The target was an addiction module toxin of the HicA family, the toxic half of a toxin-antitoxin pair. The site on it spanned a helix rich in positive charge, a neighboring strand and nearby loops.

Target sequence: MTKLPVVSGKDVIKALNRAGFYIHHQKGSHVTLRKKEDVKVRVVVPLHRVIKRGTLRSIIKDAGLSVEEFIELLRG

The binder was a nanobody, starting from this sequence: EVQLVESGGGVVQPGGSLRLSCAASGFTVSPAIMYWYRQAAGIERELIASIADDGRLMYVDSVKGRFTISRDNSENTMYLQMNSLRAEDTGLYYCTALVDVADPSSPYGAVLYWGQGTLVTVSS

The two are predicted to dock like this:
Amino acid sequence: MTKLPVVSGKDVIKALNRAGFYIHHQKGSHVTLRKKEDVKVRVVVPLHRVIKRGTLRSIIKDAGLSVEEFIELLRG
Amino acid sequence: EVQLVESGGGVVQPGGSLRLSCAASGFTVSPAIMYWYRQAAGIERELIASIADDGRLMYVDSVKGRFTISRDNSENTMYLQMNSLRAEDTGLYYCTALVDVADPSSPYGAVLYWGQGTLVTVSS
Repeated sequence: MTKLPVVSGKDVIKALNRAGFYIHHQKGSHVTLRKKEDVKVRVVVPLHRVIKRGTLRSIIKDAGLSVEEFIELLRG
Repeated sequence: EVQLVESGGGVVQPGGSLRLSCAASGFTVSPAIMYWYRQAAGIERELIASIADDGRLMYVDSVKGRFTISRDNSENTMYLQMNSLRAEDTGLYYCTALVDVADPSSPYGAVLYWGQGTLVTVSS
């Protein structure tokens, strides 16, 4: 089982941008991203300095990514 | 304090061109992650273009080939060059920036700032 990295909300947004997601709107400290290829796909990312493990797991799943794919996107 | 001030909007005929500016203060435009959005009356706000911290550009299909996003670090300004304008490009255009929080005690790592917008009207 691949270990989840410790990342910020900004790190998550950077990785998701590389996967074709873009910020659509903001509500408080949370931003909603949509996927360019399929605008029905949306992911909510908190702009926290450290994303809780459960939240990160949900974000990765909602983005349709494996943990391995997400880690590759973090590296660029 | 962080500010984003858009300018360059106006009234143009179809087929015309405009260059929008997003002047930034309180942070450096490179390597900030920055976006252009537009909103027409009665329609949900939409992203039109973005520039990543590494300079990677993204455009939505409706503006691809017509709009060009760029940054000028010496002026601390992001630009949107809009060519071949159409009536459906009419709307309020605003920029945003995802800016790092310097205070290490803050639970937030970044803040998304929004400008107030500049109006573009494309009409004959």

All binding outcomes below, like the structures, came from a model and were not measured. Residues are numbered sequentially along each chain, not by an antibody scheme, and belong to the binder unless assigned to the target.

At the start, the binding loops CDR1 and CDR2 faced the target helix, while framework residues lay against target Tyr22 and Ile23. The third loop, CDR3, ran along target Leu47 to Arg49. Each variant was made from, and compared with, the best design so far, called the parent.

## Variant 1: Y108L/V111Q

In CDR3, Tyr108 rested against target Ser29 and His48, and Val111 grazed target Leu47. The pair of edits was predicted to improve binding, and this variant became the parent.

Leu108 traded target His48 for Leu47 and made a backbone hydrogen bond to target Arg49, while Gln111 made only light contact. Elsewhere, Asp54 gained a salt bridge to target Arg18. Nonpolar contact between the two leucines may have seated the loop better, though neither edit was tested alone.

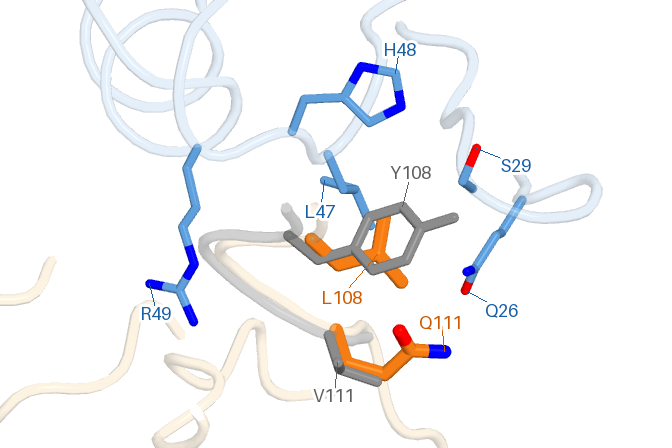
Y108L/V111Q near target Gln26, Ser29, Leu47, His48 and Arg49, with old side chains gray, new ones orange and target residues blue. In every panel, a dashed line is a polar contact in that particular model; the text counts only contacts that most of the models share.

## Variant 2: L112D

Leu112, late in CDR3, lay against Ile23 and Gln26 of the target strand. Aspartate here was expected to hurt greatly and was not kept. The model could no longer place the binder reliably, probably because a charged group pays heavily for shedding water beside a nonpolar isoleucine.

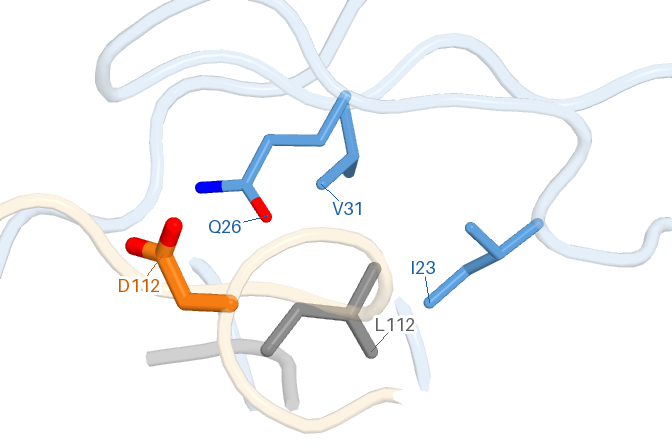
L112D laid onto the parent's pose, with target Ile23, Gln26 and Val31.

## Variant 3: D103E/P107D

Asp103 and Pro107 in CDR3 both hydrogen-bonded to target Arg49 through their backbones. Predicted binding was essentially unchanged, so the parent stayed. Both bonds survived, which suggests that these main-chain contacts did not depend on the original side chains.

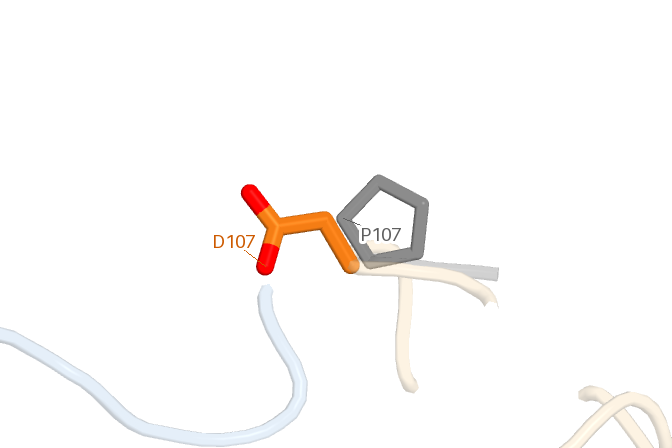
The P107D edit in close-up.

## Variant 4: L98E/L108Y

Leu98, at the base of CDR3, sat among target Lys10, Ile13 and Leu47, and Leu108 touched target Ser29 and Leu47. The calculation strongly disfavored this variant, which was dropped.

No dependable bound arrangement emerged. Since the starting design had accommodated Tyr108, the likelier cause was Glu98, which brought a charge into a largely hydrophobic patch.

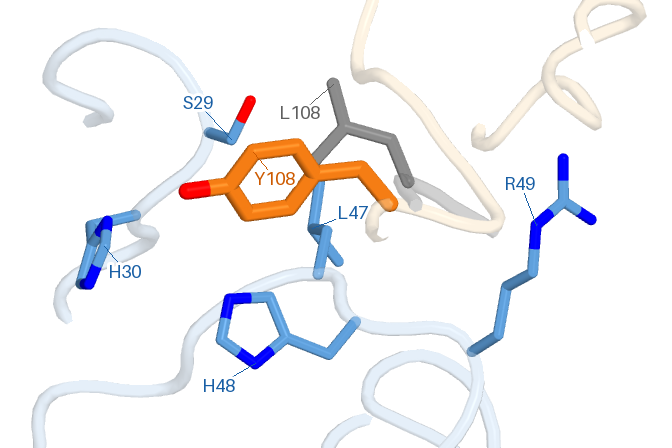
L108Y with target Ser29, His30, Leu47, His48 and Arg49.

## Variant 5: D100R/P104G

Within CDR3, Asp100 formed a salt bridge with target Lys10, and Pro104 brushed target Arg49. The edits were expected neither to help nor to hurt, and were not carried forward.

Arg100 and Gly104 only skimmed those same partners. Asp53, however, picked up a salt bridge to target Lys10, which may have compensated for the charge reversal.

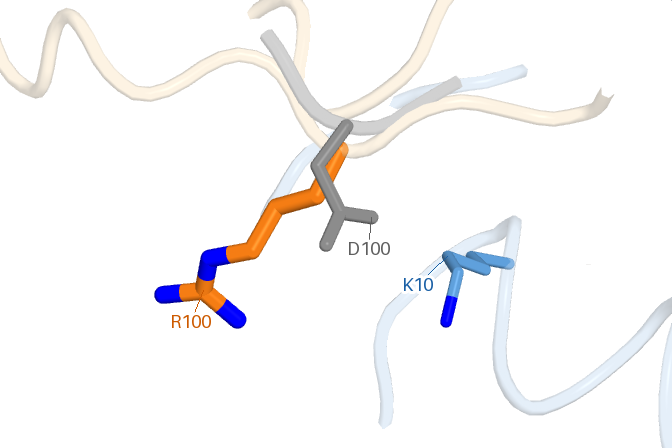
D100R beside target Lys10.

## Variant 6: D53Y/D103E

Asp53 in CDR2 paired with the charge of target Lys14, while the Asp103 backbone bonded to target Arg49. This variant was expected to be a weaker binder and was set aside.

Tyr53 still leaned on the lysine but could not form a salt bridge, and Glu44 lost its hydrogen bond to target His24. Glu103 kept its backbone bond and had been tolerated earlier, so the lost charge at position 53 was the likelier cost.

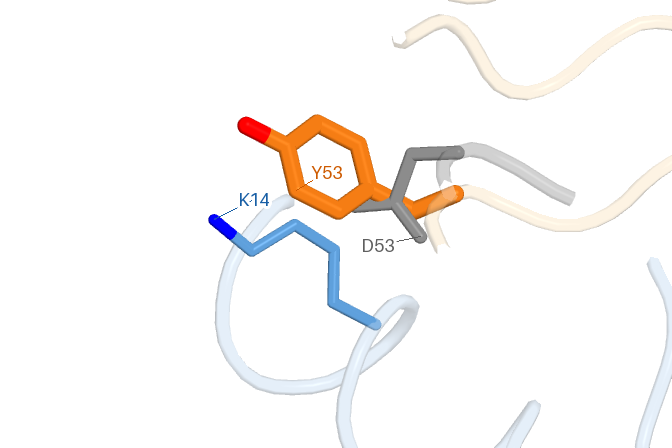
D53Y beside target Lys14, with the parent laid onto the new pose.

## Variant 7: D53S/L108Y

The edits replaced Asp53, the partner of target Lys14, and Leu108, which met target Ser29 and Leu47. Together they were predicted to diminish binding, and the parent was retained.

Ser53 scarcely reached the lysine, and Tyr108 shifted from target Leu47 back to His48. Losing either the salt bridge or the leucine contact could have been responsible.

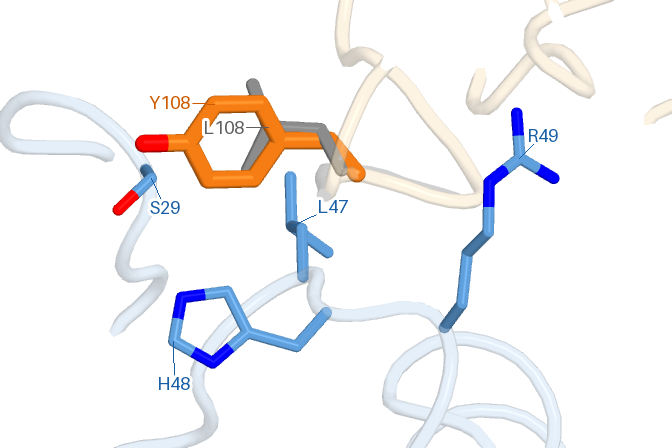
L108Y among target Ser29, Leu47, His48 and Arg49.

## Variant 8: P31D

Pro31 in CDR1 made only glancing contact with target Lys10. Aspartate was favored by the calculation and passed into the new parent.

Asp31 made a backbone hydrogen bond to target Lys10, and Asp53 gained a salt bridge to the same lysine. Removing the proline ring may have let the backbone adjust, while the added negative charge plausibly suited the basic helix.

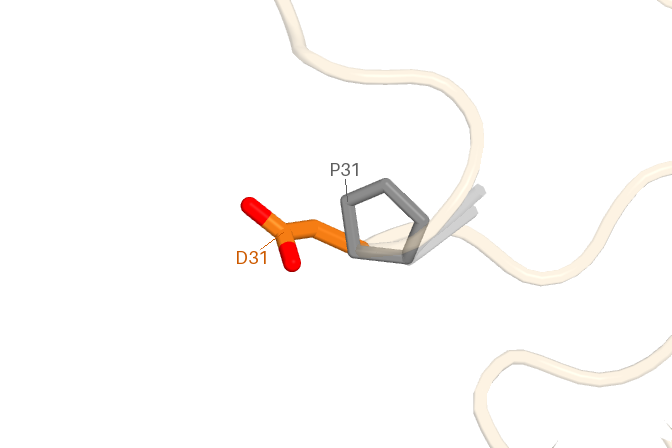
The P31D edit in close-up.

## Variant 9: V29F/L108Y

Val29 in CDR1 had no lasting contact with the target, whereas Leu108 lay against target Ser29 and Leu47. The combination was predicted to impair binding severely and was discarded.

Phe29 also stayed off the target, Tyr108 again exchanged target Leu47 for His48, and Asp53 lost its bridge to target Lys10. A bulky phenylalanine may have distorted CDR1 from within, but the contacts did not fully explain the size of the drop.

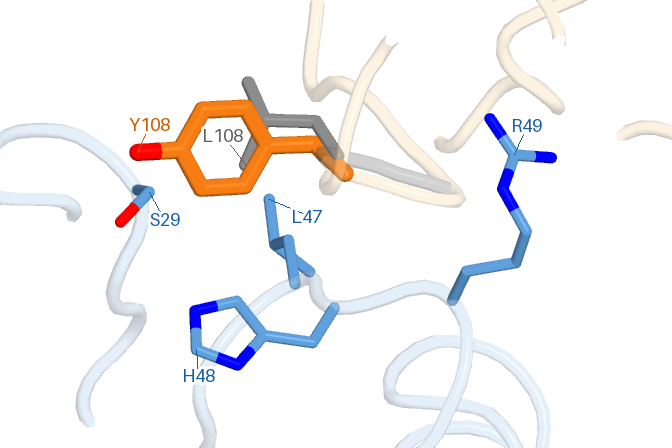
L108Y alongside target Ser29, Leu47, His48 and Arg49.

## Variant 10: L98V/S106W

Leu98 contacted target Lys10, Ile13 and Leu47, and Ser106, further along CDR3, bonded to target Arg49 through its backbone. The result was expected to be a much weaker binder, leaving the parent in place.

Trp106 preserved its bond, but Val98 reached only the lysine. Pro107 also lost its bond to target Arg49, and Leu108 its contact with target Leu47. Valine was probably too short for the hydrophobic patch, although tryptophan may also have disturbed the loop.

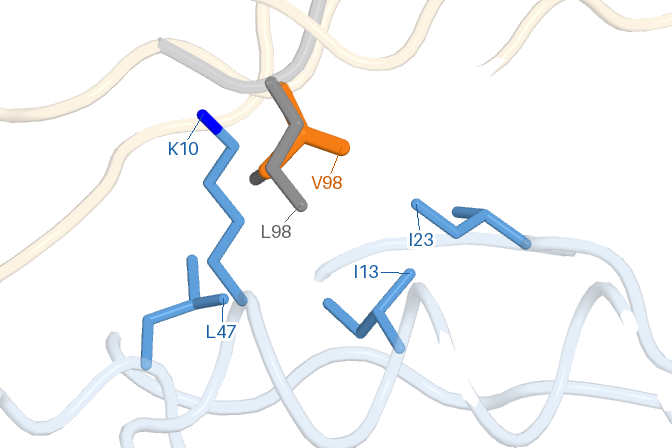
L98V with target Lys10, Ile13, Ile23 and Leu47.

## Variant 11: I33L/P107Q

Ile33 in CDR1 lay across target Lys10 and Lys14, and Pro107 shared a main-chain hydrogen bond with target Arg49. These edits were predicted to boost binding, and both entered the parent.

Leu33 kept both lysine contacts, Gln107 gave up the bond, and Asp54 gained a salt bridge to target Lys14. Leucine's different branching may have fitted the helix better, but the two edits' contributions were not separated.

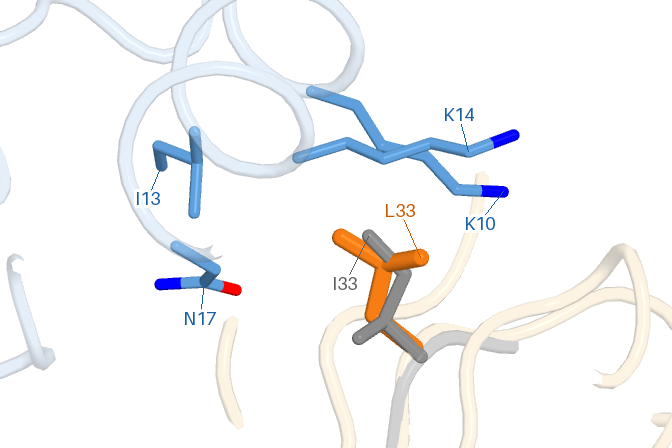
I33L against target Lys10, Ile13, Lys14 and Asn17.

## Variant 12: M58I/Q107P

Met58 in CDR2 just reached target Lys36, and Gln107 lightly touched target His48 and Arg49. The calculation showed no real preference, so the parent stood.

Ile58 settled against target Asn17 and Arg18, and Pro107 restored its backbone bond, but Asp54 lost its bridge to target Lys14. The gains and the loss may have canceled.

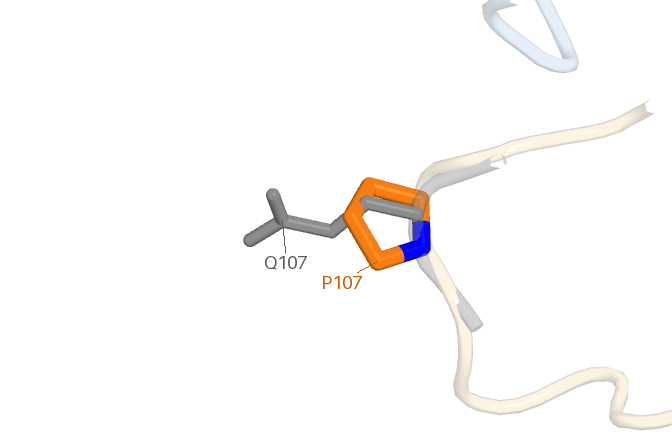
The Q107P edit in close-up.

## Variant 13: L98D

Leu98, nestled among target Lys10, Ile13 and Leu47, was now edited alone. Aspartate was predicted to impair binding sharply and was rejected.

As with glutamate, the model found no trustworthy placement. Taken with the valine variant, this suggested that the position needed both nonpolar character and leucine's reach, despite the nearby lysine.

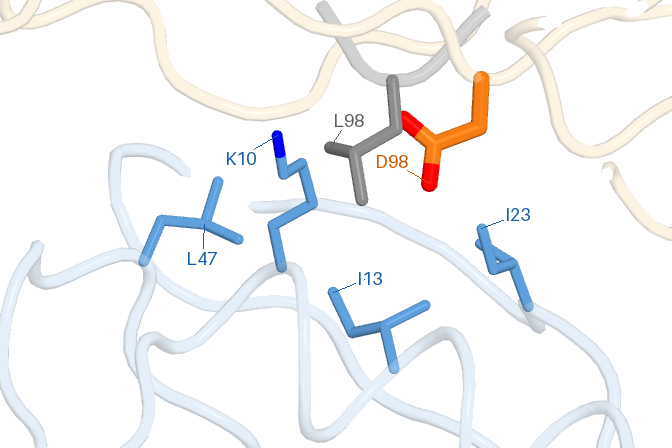
L98D with target Lys10, Ile13, Ile23 and Leu47.

## Variant 14: D53F/D100K

Asp53 formed salt bridges with target Lys10 and Lys14, and Asp100 with target Lys10. Replacing both was expected to hurt badly, and the parent was kept.

Phe53 and Lys100 still touched those lysines, but the bridges were gone, and Asp31 and Leu33 lost their hold on the helix. A positive residue at 100 had been tolerated while Asp53 remained, so removing both acids probably left too little negative charge here.

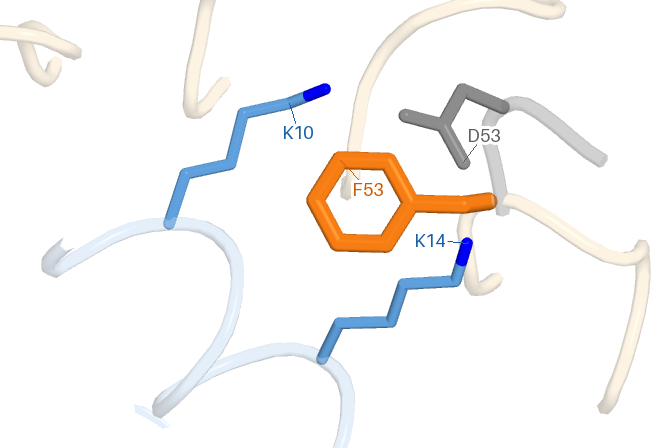
D53F beside target Lys10 and Lys14.

## Variant 15: L33W/D103W

Leu33 rested on target Lys10 and Lys14, and the Asp103 backbone held target Arg49. The two tryptophans were heavily disfavored by the calculation and went no further.

Trp33 met target Lys14 and Asn17 instead, while Trp103 had no steady partner. Asp53 and Asp54 each lost a bridge to a target lysine, and Val101 lost its bond to target Arg49. The large rings may have disrupted both regions.

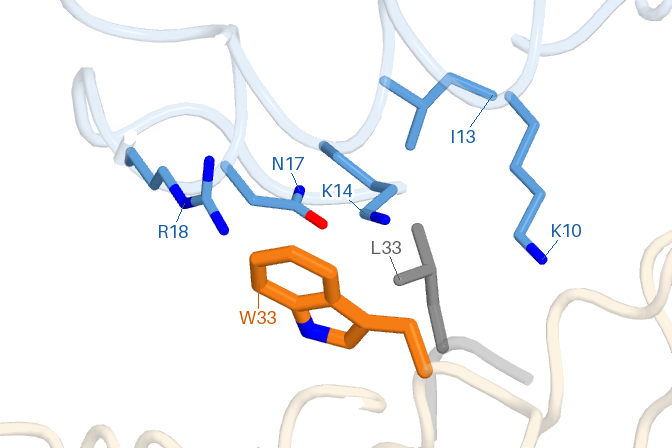
L33W with target Lys10, Ile13, Lys14, Asn17 and Arg18.

## Variant 16: P104I/L112Y

Pro104 sat at the fringe of target Arg49, and Leu112 covered target Ile23 and Gln26. Binding was predicted to stay about level, and neither edit was adopted.

Ile104 gained a backbone bond to the arginine, and Tyr112 kept contact with the isoleucine. Unlike aspartate, an aromatic ring could apparently supply the nonpolar surface needed there.

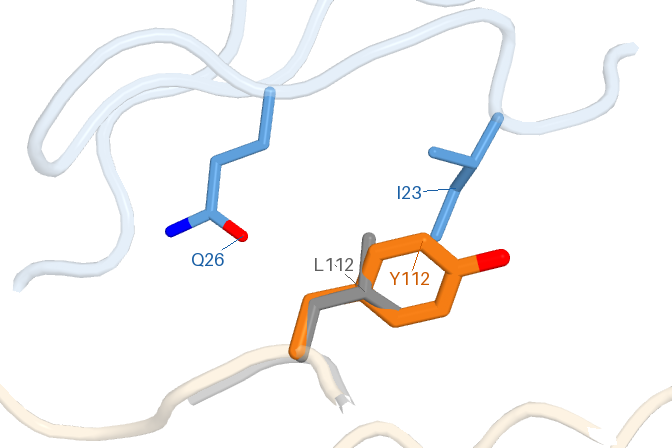
L112Y against target Ile23 and Gln26.

## Variant 17: A110M

Ala110 in CDR3 was hydrogen-bonded, backbone to backbone, with target Leu47. Methionine was predicted to diminish binding, so alanine remained.

Met110 touched target Gly9, Lys10 and Leu47, but the backbone bond disappeared, as did that from Leu108 to target Arg49. Leu98 and Asp100 also lost packing against target Lys10. The longer side chain probably crowded its neighbors off the surface.

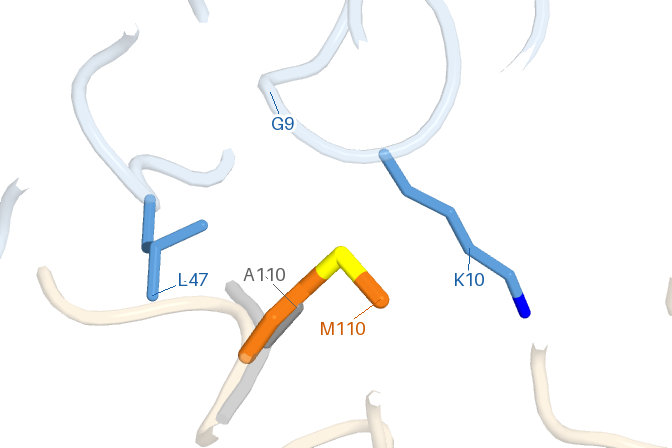
A110M among target Gly9, Lys10 and Leu47.

## Variant 18: L33W/R56D

Leu33 spanned target Lys10 and Lys14, and Arg56 in CDR2 lay against target Arg18 despite their like charges. This variant was expected to be a far weaker binder and was not kept.

Asp56 formed no stable contact, let alone a salt bridge. Trp33 again moved onto target Asn17, Tyr35 lost its contacts with that residue, and Asp31 lost its bond to target Lys10. The repeated shift pointed to crowding by tryptophan, though losing Arg56 may have contributed.

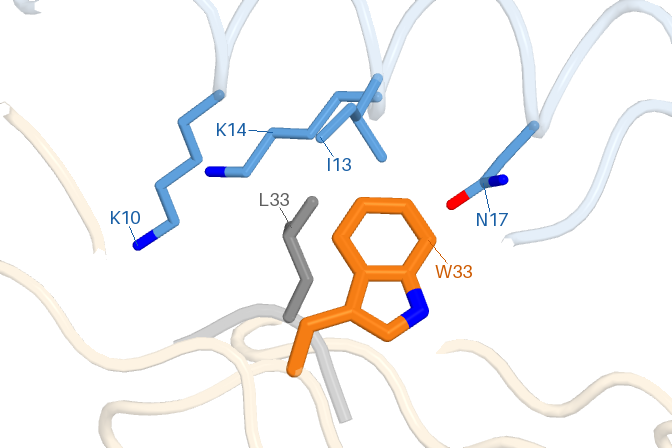
L33W against target Lys10, Ile13, Lys14 and Asn17.

## What the target wants

The best design was variant 11, which carried P31D/I33L/P107Q/Y108L/V111Q. It had a confidently modelled interface and was expected to be a much stronger binder than the start.

Final sequence: EVQLVESGGGVVQPGGSLRLSCAASGFTVSDALMYWYRQAAGIERELIASIADDGRLMYVDSVKGRFTISRDNSENTMYLQMNSLRAEDTGLYYCTALVDVADPSSQLGAQLYWGQGTLVTVSS

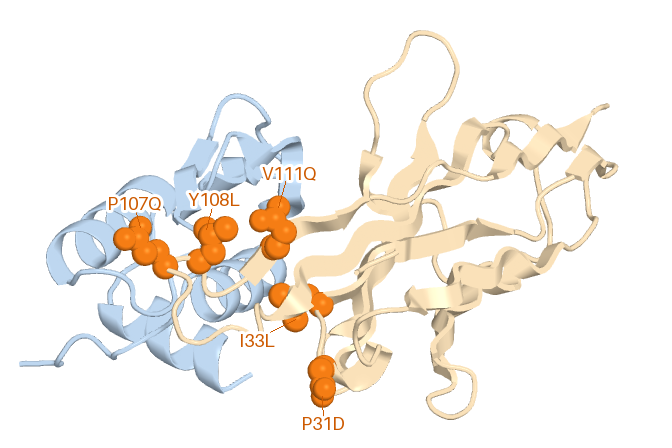
The final complex, with the target pale blue, the binder pale orange and side chains that differ from the start as orange spheres.

The predictions favored a nonpolar center: leucine at 98 against target Ile13 and Leu47, and leucine or tyrosine at 112 over target Ile23. Along the helix they favored a medium-sized aliphatic residue at 33 surrounded by acids, with Asp31 near target Lys10 and Asp53 and Asp54 sharing target Lys10, Lys14 and Arg18. Asp100 appeared replaceable while Asp53 remained.

CDR3 held target Leu47 and Arg49 largely through backbone bonds. Some substitutions at 103, 104 and 107 were tolerated, while the best designs kept leucine at 108 and a small alanine at 110. Tyr35, Tyr37 and Leu47 of the binder also met the target strand, but were never varied.

The predictions argued against acids at 98 or 112, removal of the charge at 53 and a long side chain at 110. With less certainty, because each came paired with another edit, they also disfavored valine at 98 and large aromatic rings at 29 or 33.